# Fitting an antibody to a plant kinase domain

A tyrosine sits in a loop of the target, just after a glycine and just before a helix carrying an aspartate and two serines. The target is a protein kinase domain-containing protein from rosids, and the binder is an antibody Fv.

Target sequence: MEWIRGKEIGRGSFATIYTAKSTSPSSHLPPLVAVKASESGYSDSLKNEKQVIDQIGSCPQIIRCFGADHSVENGEKFYNLVLEYASGGTLADELKRNGGRLPEFDVQRHTKSVLRGLEFIHAKGFVHCDLKLQNVLVFADGAAKIADGAAKIADFGLAKKAGESDNTL

Starting design: VH: QVKLVESGGGVVQPGRSLRLSCEASGFESVDSYEHWVRQAPGKGLEWVAVINTFSNIKYYADSVKGRFTISRDNSKNTVFMQMDSLRAEDTAVYYCHRVLKPNGILYDYWGQGTLVTVSS VL: DIQMTQSPSTLSASVGDRVTITCRASQSVYVPFAWYQQKAGKAPKLLIYKASKLYSGVPSRFSGSGSETDFTLTISSLQPDDVATYYCQQNYDGRLTFGQGTKVEIK

In silico complex, binder last:
């Protein structure tokens, strides 16, 4: 995958999120993507996130991952996760822009999208361990999607893997 | 400011168990790496185990694999180490060590240590 | 397993001397590399991270250099406060490896 790093749009402790523009006509990336980057020596957590994303698979209510690669930036090596860009920012940002409240229609739509995304994650045997307004992203068309980077394998009692057990009660 | 306080050290016989705790206070960043690092009397530093905030990173030194278990309770901002089947060579001061990078700025913290003595 | 070998094991020098401690890795190190200072009866303190970057609050007489297998900690002008044991360290995604330590003494 080929892309050019743009501006920082989010910063965590061990990873930073940037905008990026696709530069490869053969990559099938959208023209604008998000890149979540972590430094070498702190990248196993982001690599584990990639593995979880791959195991969960694609869902319309979950931020899409296009892949991962490495880069060298100002002499530092990074592991990069290339993600769907959300032009509306976080749901927390949208709430703030609207004076601390949203129209009931938007609340209902966002809640429904989050619940569908959670249902999909749970059906794959995972739980989201950090669900908050900052981890729900909003697009220009008003769609909302979950950033599922904090998902992990659920406790046995929570994860009903229908069709995977001969012992289905 | 972050303060790290270890507890649970003591004197035990070989083959027994101890549970160490490291309680953190002062700093509210949730993303961190917590380590146990030990130092036998008159010896150098030896890394023992690590856990990160979401427990999706857990690693152990070969010398303790299968005997020690690191865990955390994020509601109490506390990291634990269950030490089973203790041996004389596990005698050491055990340090809690925490690494944070809020906004990309590195912070490196150590507790003062808790002494574990394994002897008959 | 990576082995980190420090030289010398013990170093005795006069106040004002330039002191050099080396750390040699058995394999190339491409992850964060650090130097720690430990005074008797106290927990270790970070001096240098990413091989050459000075940690906040550390005197500028300390410096680090090196890459891959050969790393150096330098004290440009040894002070009485620098009497301590020094450890090199690699951090491989939370798996830490320490050198055996170098004890620095004043003559």
């Amino acid at each position: 995958m080929e892309w050019i790093r743009g501006k920082e749009i989010g910063r965590g402790s061990f990873a930073t999120i940037y905008t990026a523009k696709s530069t490869s006509p053969s990559s099938h990336l959208p023209p604008l993507v998000a890149v979540k980057a972590s430094e070498s020596g702190y990248s196993d957590s982001l690599k584990n996130e990639k593995q979880v994303i791959d195991q969960i698979g694609s869902c319309p209510q979950i931020i899409r991952c296009f892949g991962a690669d490495h880069s060298v930036e100002n002499g530092e090596k990074f592991y990069n996760l290339v993600l769907e860009y959300a032009s509306g920012g976080t749901l927390a940002d949208e709430l703030k822009r609207n004076g601390g409240r949203l129209p009931e229609f938007d609340v209902q739509r966002h809640t429904k999208s989050v619940l569908r995304g959670l249902e999909f994650i749970h059906a794959k045997g995972f739980v989201h361990c950090d669900l908050k307004l900052q981890n729900v992203l909003v697009f220009a068309d008003g769609a909302a999607k979950i950033a599922d980077g904090a998902a992990k394998i659920a406790d046995f009692g929570l994860a009903k893997k229908a069709g995977e057990s001969d012992n289905t009660l | 400011q972050v303060k790290l306080v270890e507890s649970g050290g003591g004197v035990v016989q070989p083959g027994r168990s101890l549970r160490l705790s490291c309680e953190a206070s002062g700093f509210e960043s949730v993303d961190s790496y917590e380590h146990w690092v030990r130092q036998a009397p008159g010896k150098g530093l030896e890394w023992v185990a690590v856990i990160n905030t979401f427990s999706n990173i857990k690693y152990y030194a070969d010398s303790v694999k299968g005997r020690f278990t690191i865990s955390r309770d994020n509601s109490k901002n506390t990291v634990f180490m269950q030490m089973d089947s203790l041996r004389a060579e596990d005698t050491a001061v055990y340090y809690c060590h925490r690494v944070l990078k809020p906004n990309g700025i590195l912070y490196d913290y150590w507790g003062q240590g808790t002494l574990v003595t394994v002897s008959s | 397993d990576i082995q980190m070998t420090q030289s010398p094991s013990t170093l005795s020098a006069s106040v004002g001397d330039r002191v050099t401690i080396t750390c040699r890795a058995s394999q190339s190190v491409y992850v964060p590399f650090a130097w720690y200072q430990q005074k008797a009866g106290k927990a270790p303190k970070l001096l240098i991270y990413k091989a050459s970057k000075l940690y906040s609050g550390v005197p500028s007489r300390f410096s680090g250099s090196g890459s891959e297998t050969d790393f150096t900690l330098t004290i440009s002008s040894l002070q009485p406060d620098d009497v301590a044991t020094y450890y090199c360290q690699q951090n491989y995604d939370g798996r830490l490896t320490f050198g055996q330590g170098t004890k620095v003494e004043i003559k």

All structures and changes in binding described here come from prediction, not measurement. Numbering is sequential along each chain; binder residues are marked VH or VL, and all others belong to the target. Each mutant is compared with the template, the best design so far.

## VH Y33→F and VL K50→G

What follows from removing a hydroxyl and a lysine side chain? The mutant is predicted to bind far worse. VH F33 lies against target F14 and Y42 just as the tyrosine does. VL K50 only grazes target E39 and E76, but glycine removes a positive charge near these acids, which may matter.

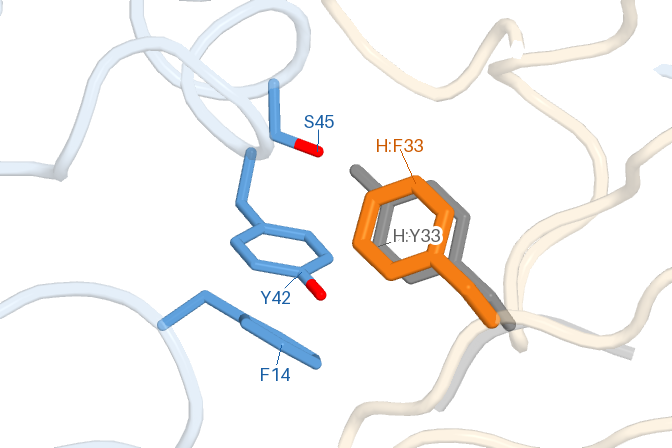
VH Y33→F beside target F14, Y42 and S45, with the old side chain gray, the new one orange and target residues blue. These views use one predicted model apiece and draw its polar contacts as dashes; some don't hold up in repeat predictions, and the text doesn't count them.

## VL P32→A and VL Y92→V

How do smaller residues fare in CDR-L1 and CDR-L3? Predicted binding is improved, and this mutant becomes the template. VL A32 gives up the proline's packing against target S40 and G41, while VL V92 gains a backbone hydrogen bond to S40, where the tyrosine had no lasting contact. VH Y33 also gains a bond to target S45, suggesting that the interface settles differently.

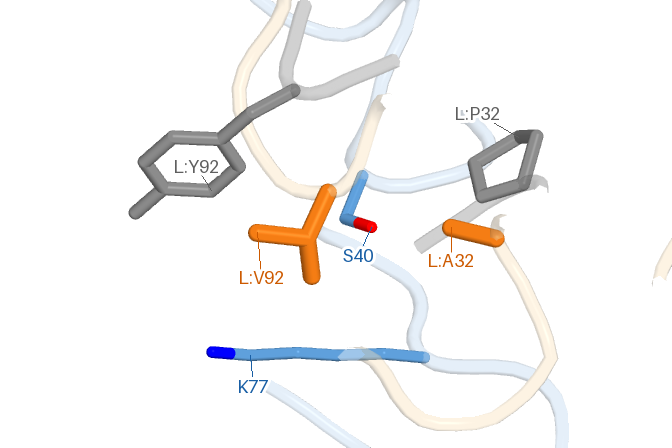
VL Y92→V and P32→A near target S40 and K77, with the old binder overlaid on the new pose.

## VH V99→T and VH N103→D

What does a more polar CDR-H3 do? It is predicted to impair binding greatly. VH T99 still meets target Y42, but puts a hydroxyl where valine offers the ring a methyl group. VH D103 brushes target R11 without forming a salt bridge, and VH Y33 loses its bond to S45.

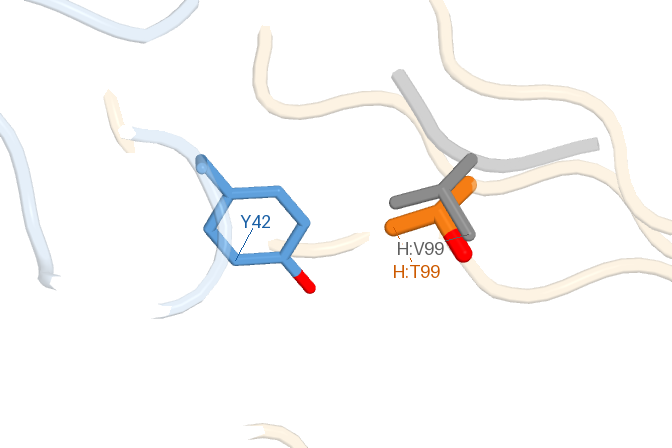
VH V99→T beside target Y42.

## VL N91→D and VL G94→Y

How does CDR-L3 take an acid and an aromatic ring? Predicted binding is much weaker. VL N91 rests against target G41, whereas aspartate only skims G41 and Y42. VL Y94 adds bulk without gaining a firm contact, and the bond from VH Y33 to S45 disappears.

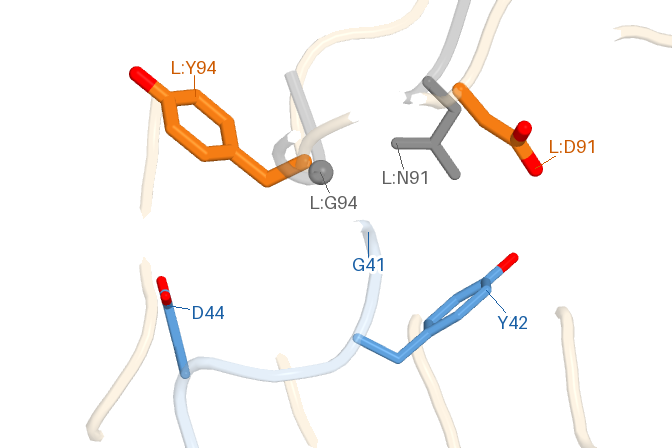
VL N91→D and G94→Y near target G41, Y42 and D44.

## VL K50→R and VL N91→Q

What if two side chains grow but keep their character? The mutant is predicted to bind worse. In this template VL K50 forms salt bridges with target E39 and E76, and arginine keeps both. VL Q91, however, loosens the contact with G41, and VL V92 loses its bond to S40. Fit seems to matter alongside charge.

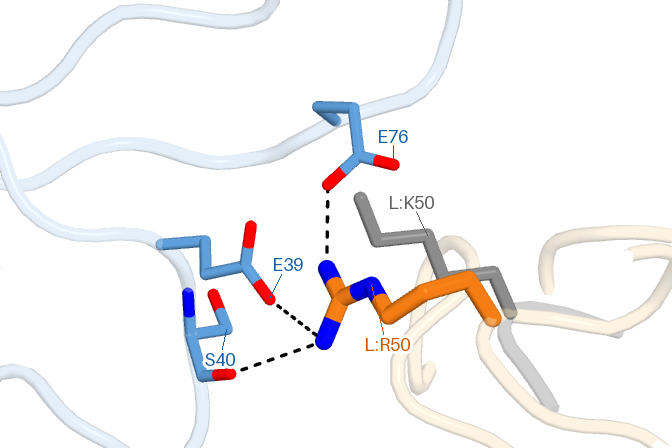
VL K50→R with target E39, S40 and E76.

## VH N56→G and VL F33→L

What comes of a glycine in CDR-H2 and a leucine in CDR-L1? The pair is predicted to improve binding, and both substitutions join the template. VH G56 drops the asparagine's hydrogen bond to the backbone of target G157, and neither residue at VL 33 holds a target contact.

The benefit may be indirect. VH Y33 trades its bond to S45 for bonds to the backbone of S43 and D44, while VH D31 takes up S45.

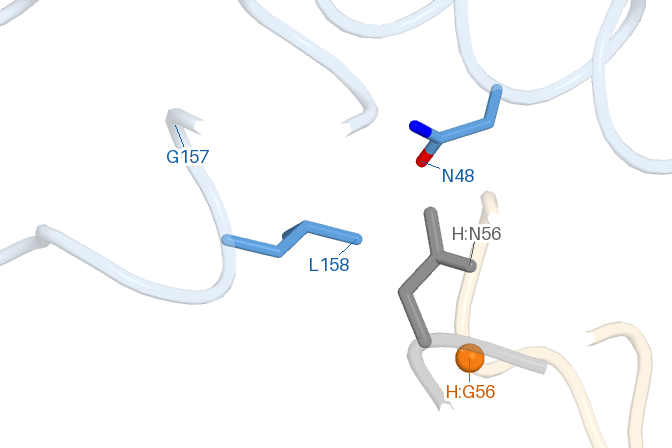
VH N56→G near target N48, G157 and L158.

## VH V99→L and VL G94→F

How does extra hydrophobic bulk affect the design? Predicted binding is sharply reduced. VH L99 reaches target F14 as well as Y42, and VL F94 covers G41, S43 and D44, where glycine hardly makes contact. Yet VH Y33 loses its bonds to the S43 and D44 backbone, so the added packing may displace more valuable polar contacts.

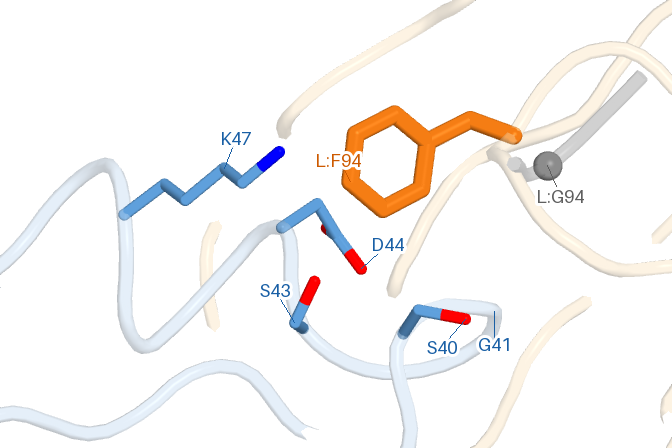
VL G94→F against target S40, G41, S43, D44 and K47.

## VL Y30→F and VL V92→P

What happens with one hydroxyl fewer and a new proline? This mutant is predicted to bind much worse. VL F30 preserves the packing against target V72 and K77. VL P92 loses valine's backbone bonds to S40 and G41, plausibly because proline has no amide hydrogen and restricts the loop's shape.

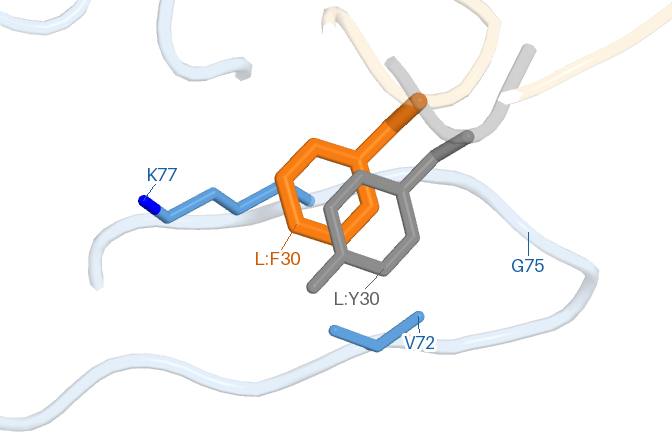
VL Y30→F beside target V72, G75 and K77.

## VH N52→H and VL G94→H

What do two histidines bring? Predicted binding is weaker. VH H52 retains the asparagine's contacts with target D44 and S45, and VL H94 adds hydrogen bonds to S40, G41, D44 and K47. The backbone bond between VL V92 and G41 is lost, but otherwise the contacts do little to explain the result.

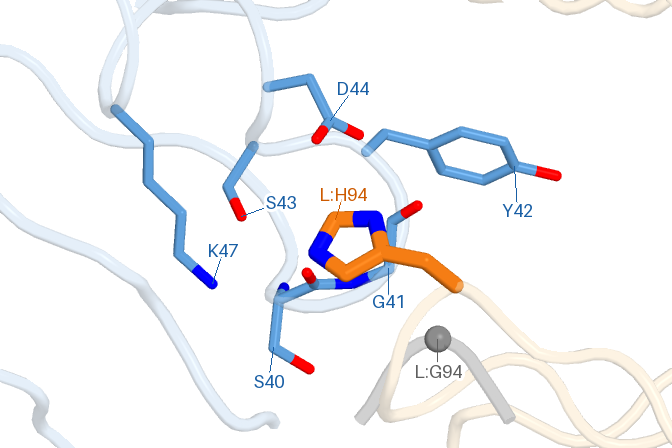
VL G94→H with target S40 through D44 and K47.

## VH N103→D and VL V92→E

How do two added negative charges fare? They are predicted to impair binding. VH D103, like the asparagine, only grazes target R11. VL E92 gains a salt bridge to K77 and keeps the backbone bond to G41, but loses the one to S40. VH D31 and VH Y33 also lose bonds to the helix, which the new ion pair apparently cannot offset.

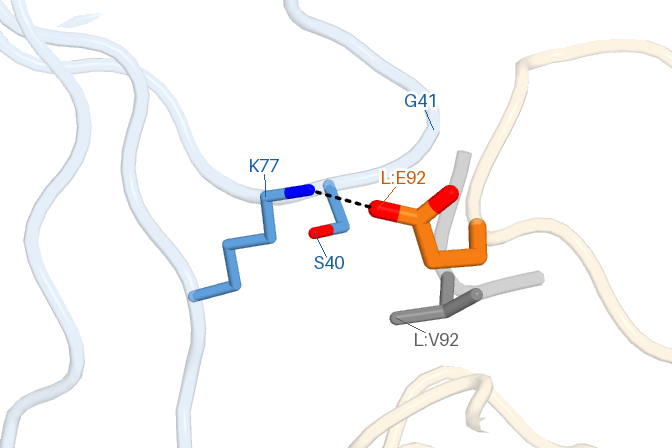
VL V92→E near target S40, G41 and K77.

## VH S55→R and VL K50→D

What is the effect of adding one charge and reversing another? Predicted binding is reduced. VH R55 leans on target N48, as serine does. VL D50 replaces the salt bridges to E39 and E76 with a negative charge close to both, making repulsion a likely contributor.

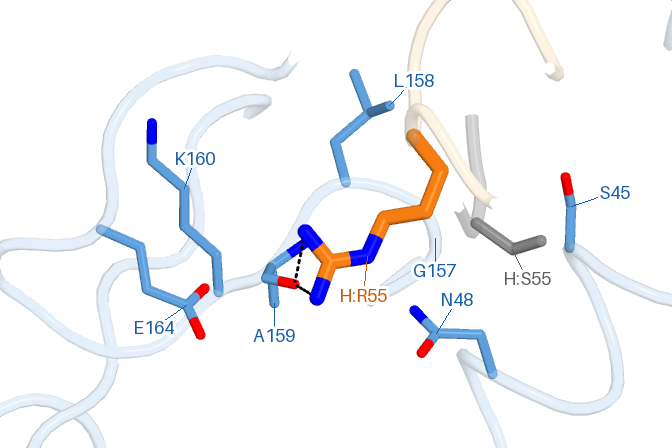
VH S55→R with target residues including S45, N48 and L158.

## VH N52→R and VH S55→G

What if one CDR-H2 side chain grows while another is removed? The mutant is inferior by the score. VH R52 still bonds to target S45 but no longer packs against D44, and VH G55 lets go of N48. Bonds from VH D31 and VH Y33 to the same helix also vanish, suggesting a poorer fit along it.

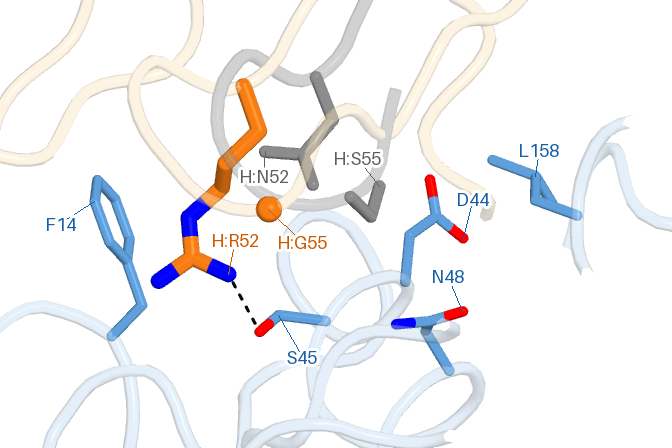
VH N52→R and S55→G near target F14, D44, S45, N48 and L158.

## VH Y33→V and VL G94→Q

How does the design respond when a tyrosine shrinks and a glycine grows? Predicted binding is far weaker. VH V33 still touches target F14 and Y42, but cannot supply the tyrosine's hydrogen bonds to the backbone of Y42, S43 and D44 or to the D44 side chain. VL Q94 gains its own bond to D44, seemingly too little to compensate.

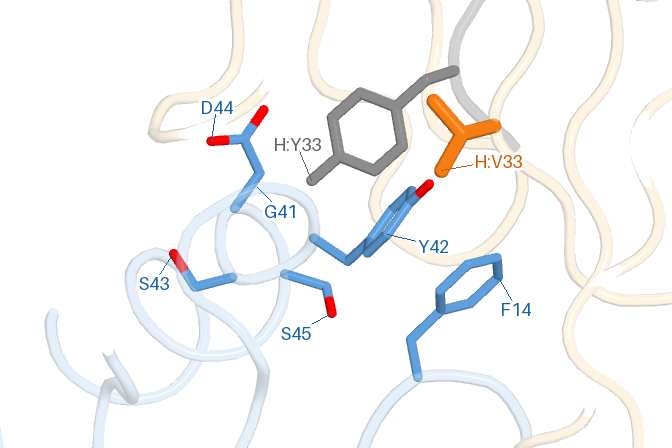
VH Y33→V with target F14 and G41 through S45.

## VH S32→A and VL D93→P

What comes of changing two residues that scarcely meet the target? The mutant is predicted to bind worse. VH A32 stays at the fringe of target F14, while VL P93 packs more closely against S40 and G41. Its neighbour VL V92 loses its backbone bonds to both, perhaps because proline reshapes the loop.

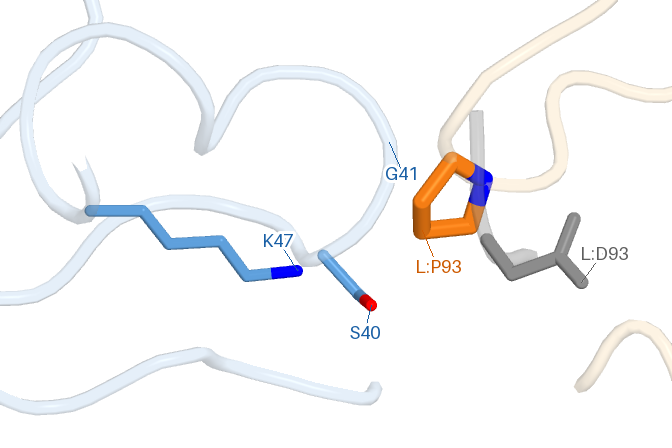
VL D93→P beside target S40, G41 and K47.

## VH D31→L and VL Y30→L

How does leucine serve in place of an acid and a tyrosine? Predicted binding is greatly reduced. VH L31 keeps contact with target F14 and adds S13, but forfeits the hydrogen bond to S45. VL L30 holds K77 and loses V72. Hydrogen bonds from VH Y33 to the helix backbone and from VH Y59 to D44 go too, so the cost may be widely spread.

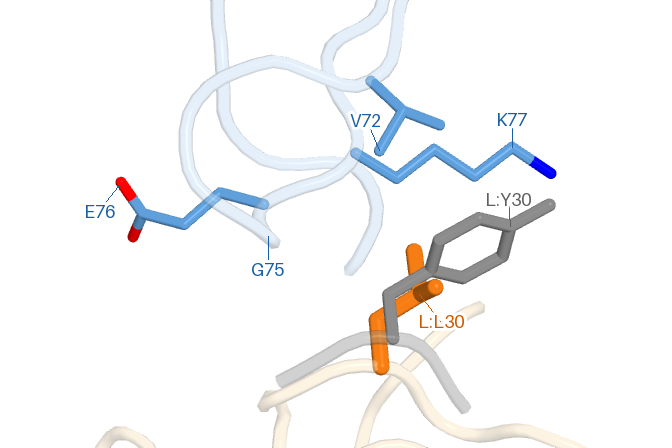
VL Y30→L near target V72, G75, E76 and K77.

## The final design

The best design carries VH N56→G with VL P32→A, F33→L and Y92→V. It is predicted to bind far better than the start, and its interface is modelled with confidence.

Final sequence: VH: QVKLVESGGGVVQPGRSLRLSCEASGFESVDSYEHWVRQAPGKGLEWVAVINTFSGIKYYADSVKGRFTISRDNSKNTVFMQMDSLRAEDTAVYYCHRVLKPNGILYDYWGQGTLVTVSS VL: DIQMTQSPSTLSASVGDRVTITCRASQSVYVALAWYQQKAGKAPKLLIYKASKLYSGVPSRFSGSGSETDFTLTISSLQPDDVATYYCQQNVDGRLTFGQGTKVEIK

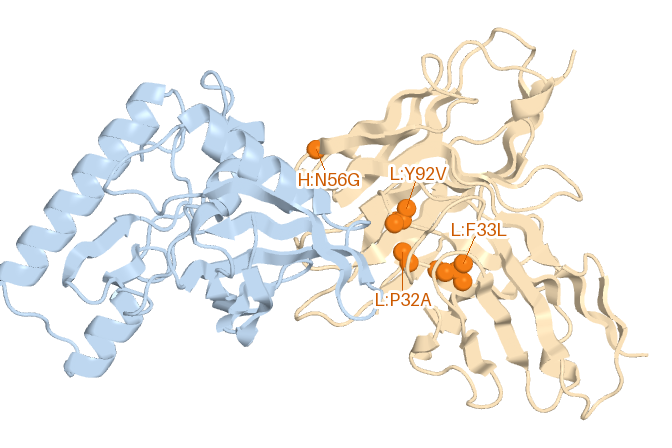
The whole final complex, with the target pale blue, the binder pale orange and side chains that differ from the start as orange spheres.

## What this target wants from a binder

Every mutant carries two substitutions, so preferences at single positions are inferences.

At the centre, the predictions favor tyrosine at VH 33, with a ring to pack against target F14 and Y42 and a hydroxyl to bond at the start of the helix. Around it they favor polar partners for D44 and S45, namely VH D31, VH N52 and VH Y59, and a compact hydrophobic VH V99 against Y42.

On the light chain, they favor VL K50 between target E39 and E76, and VL Y30 against V72 and K77. CDR-L3 does best with VL N91 and VL V92 close to target G41, the valine bonding through its backbone, and with VL 94 left as glycine.

The predictions disfavor proline at VL 92 or 93, an acid at VL 50, and added bulk at VL 94 or VH 52. Above all, they favor preserving the hydrogen bonds to target S40 through S45 over adding contacts at their expense.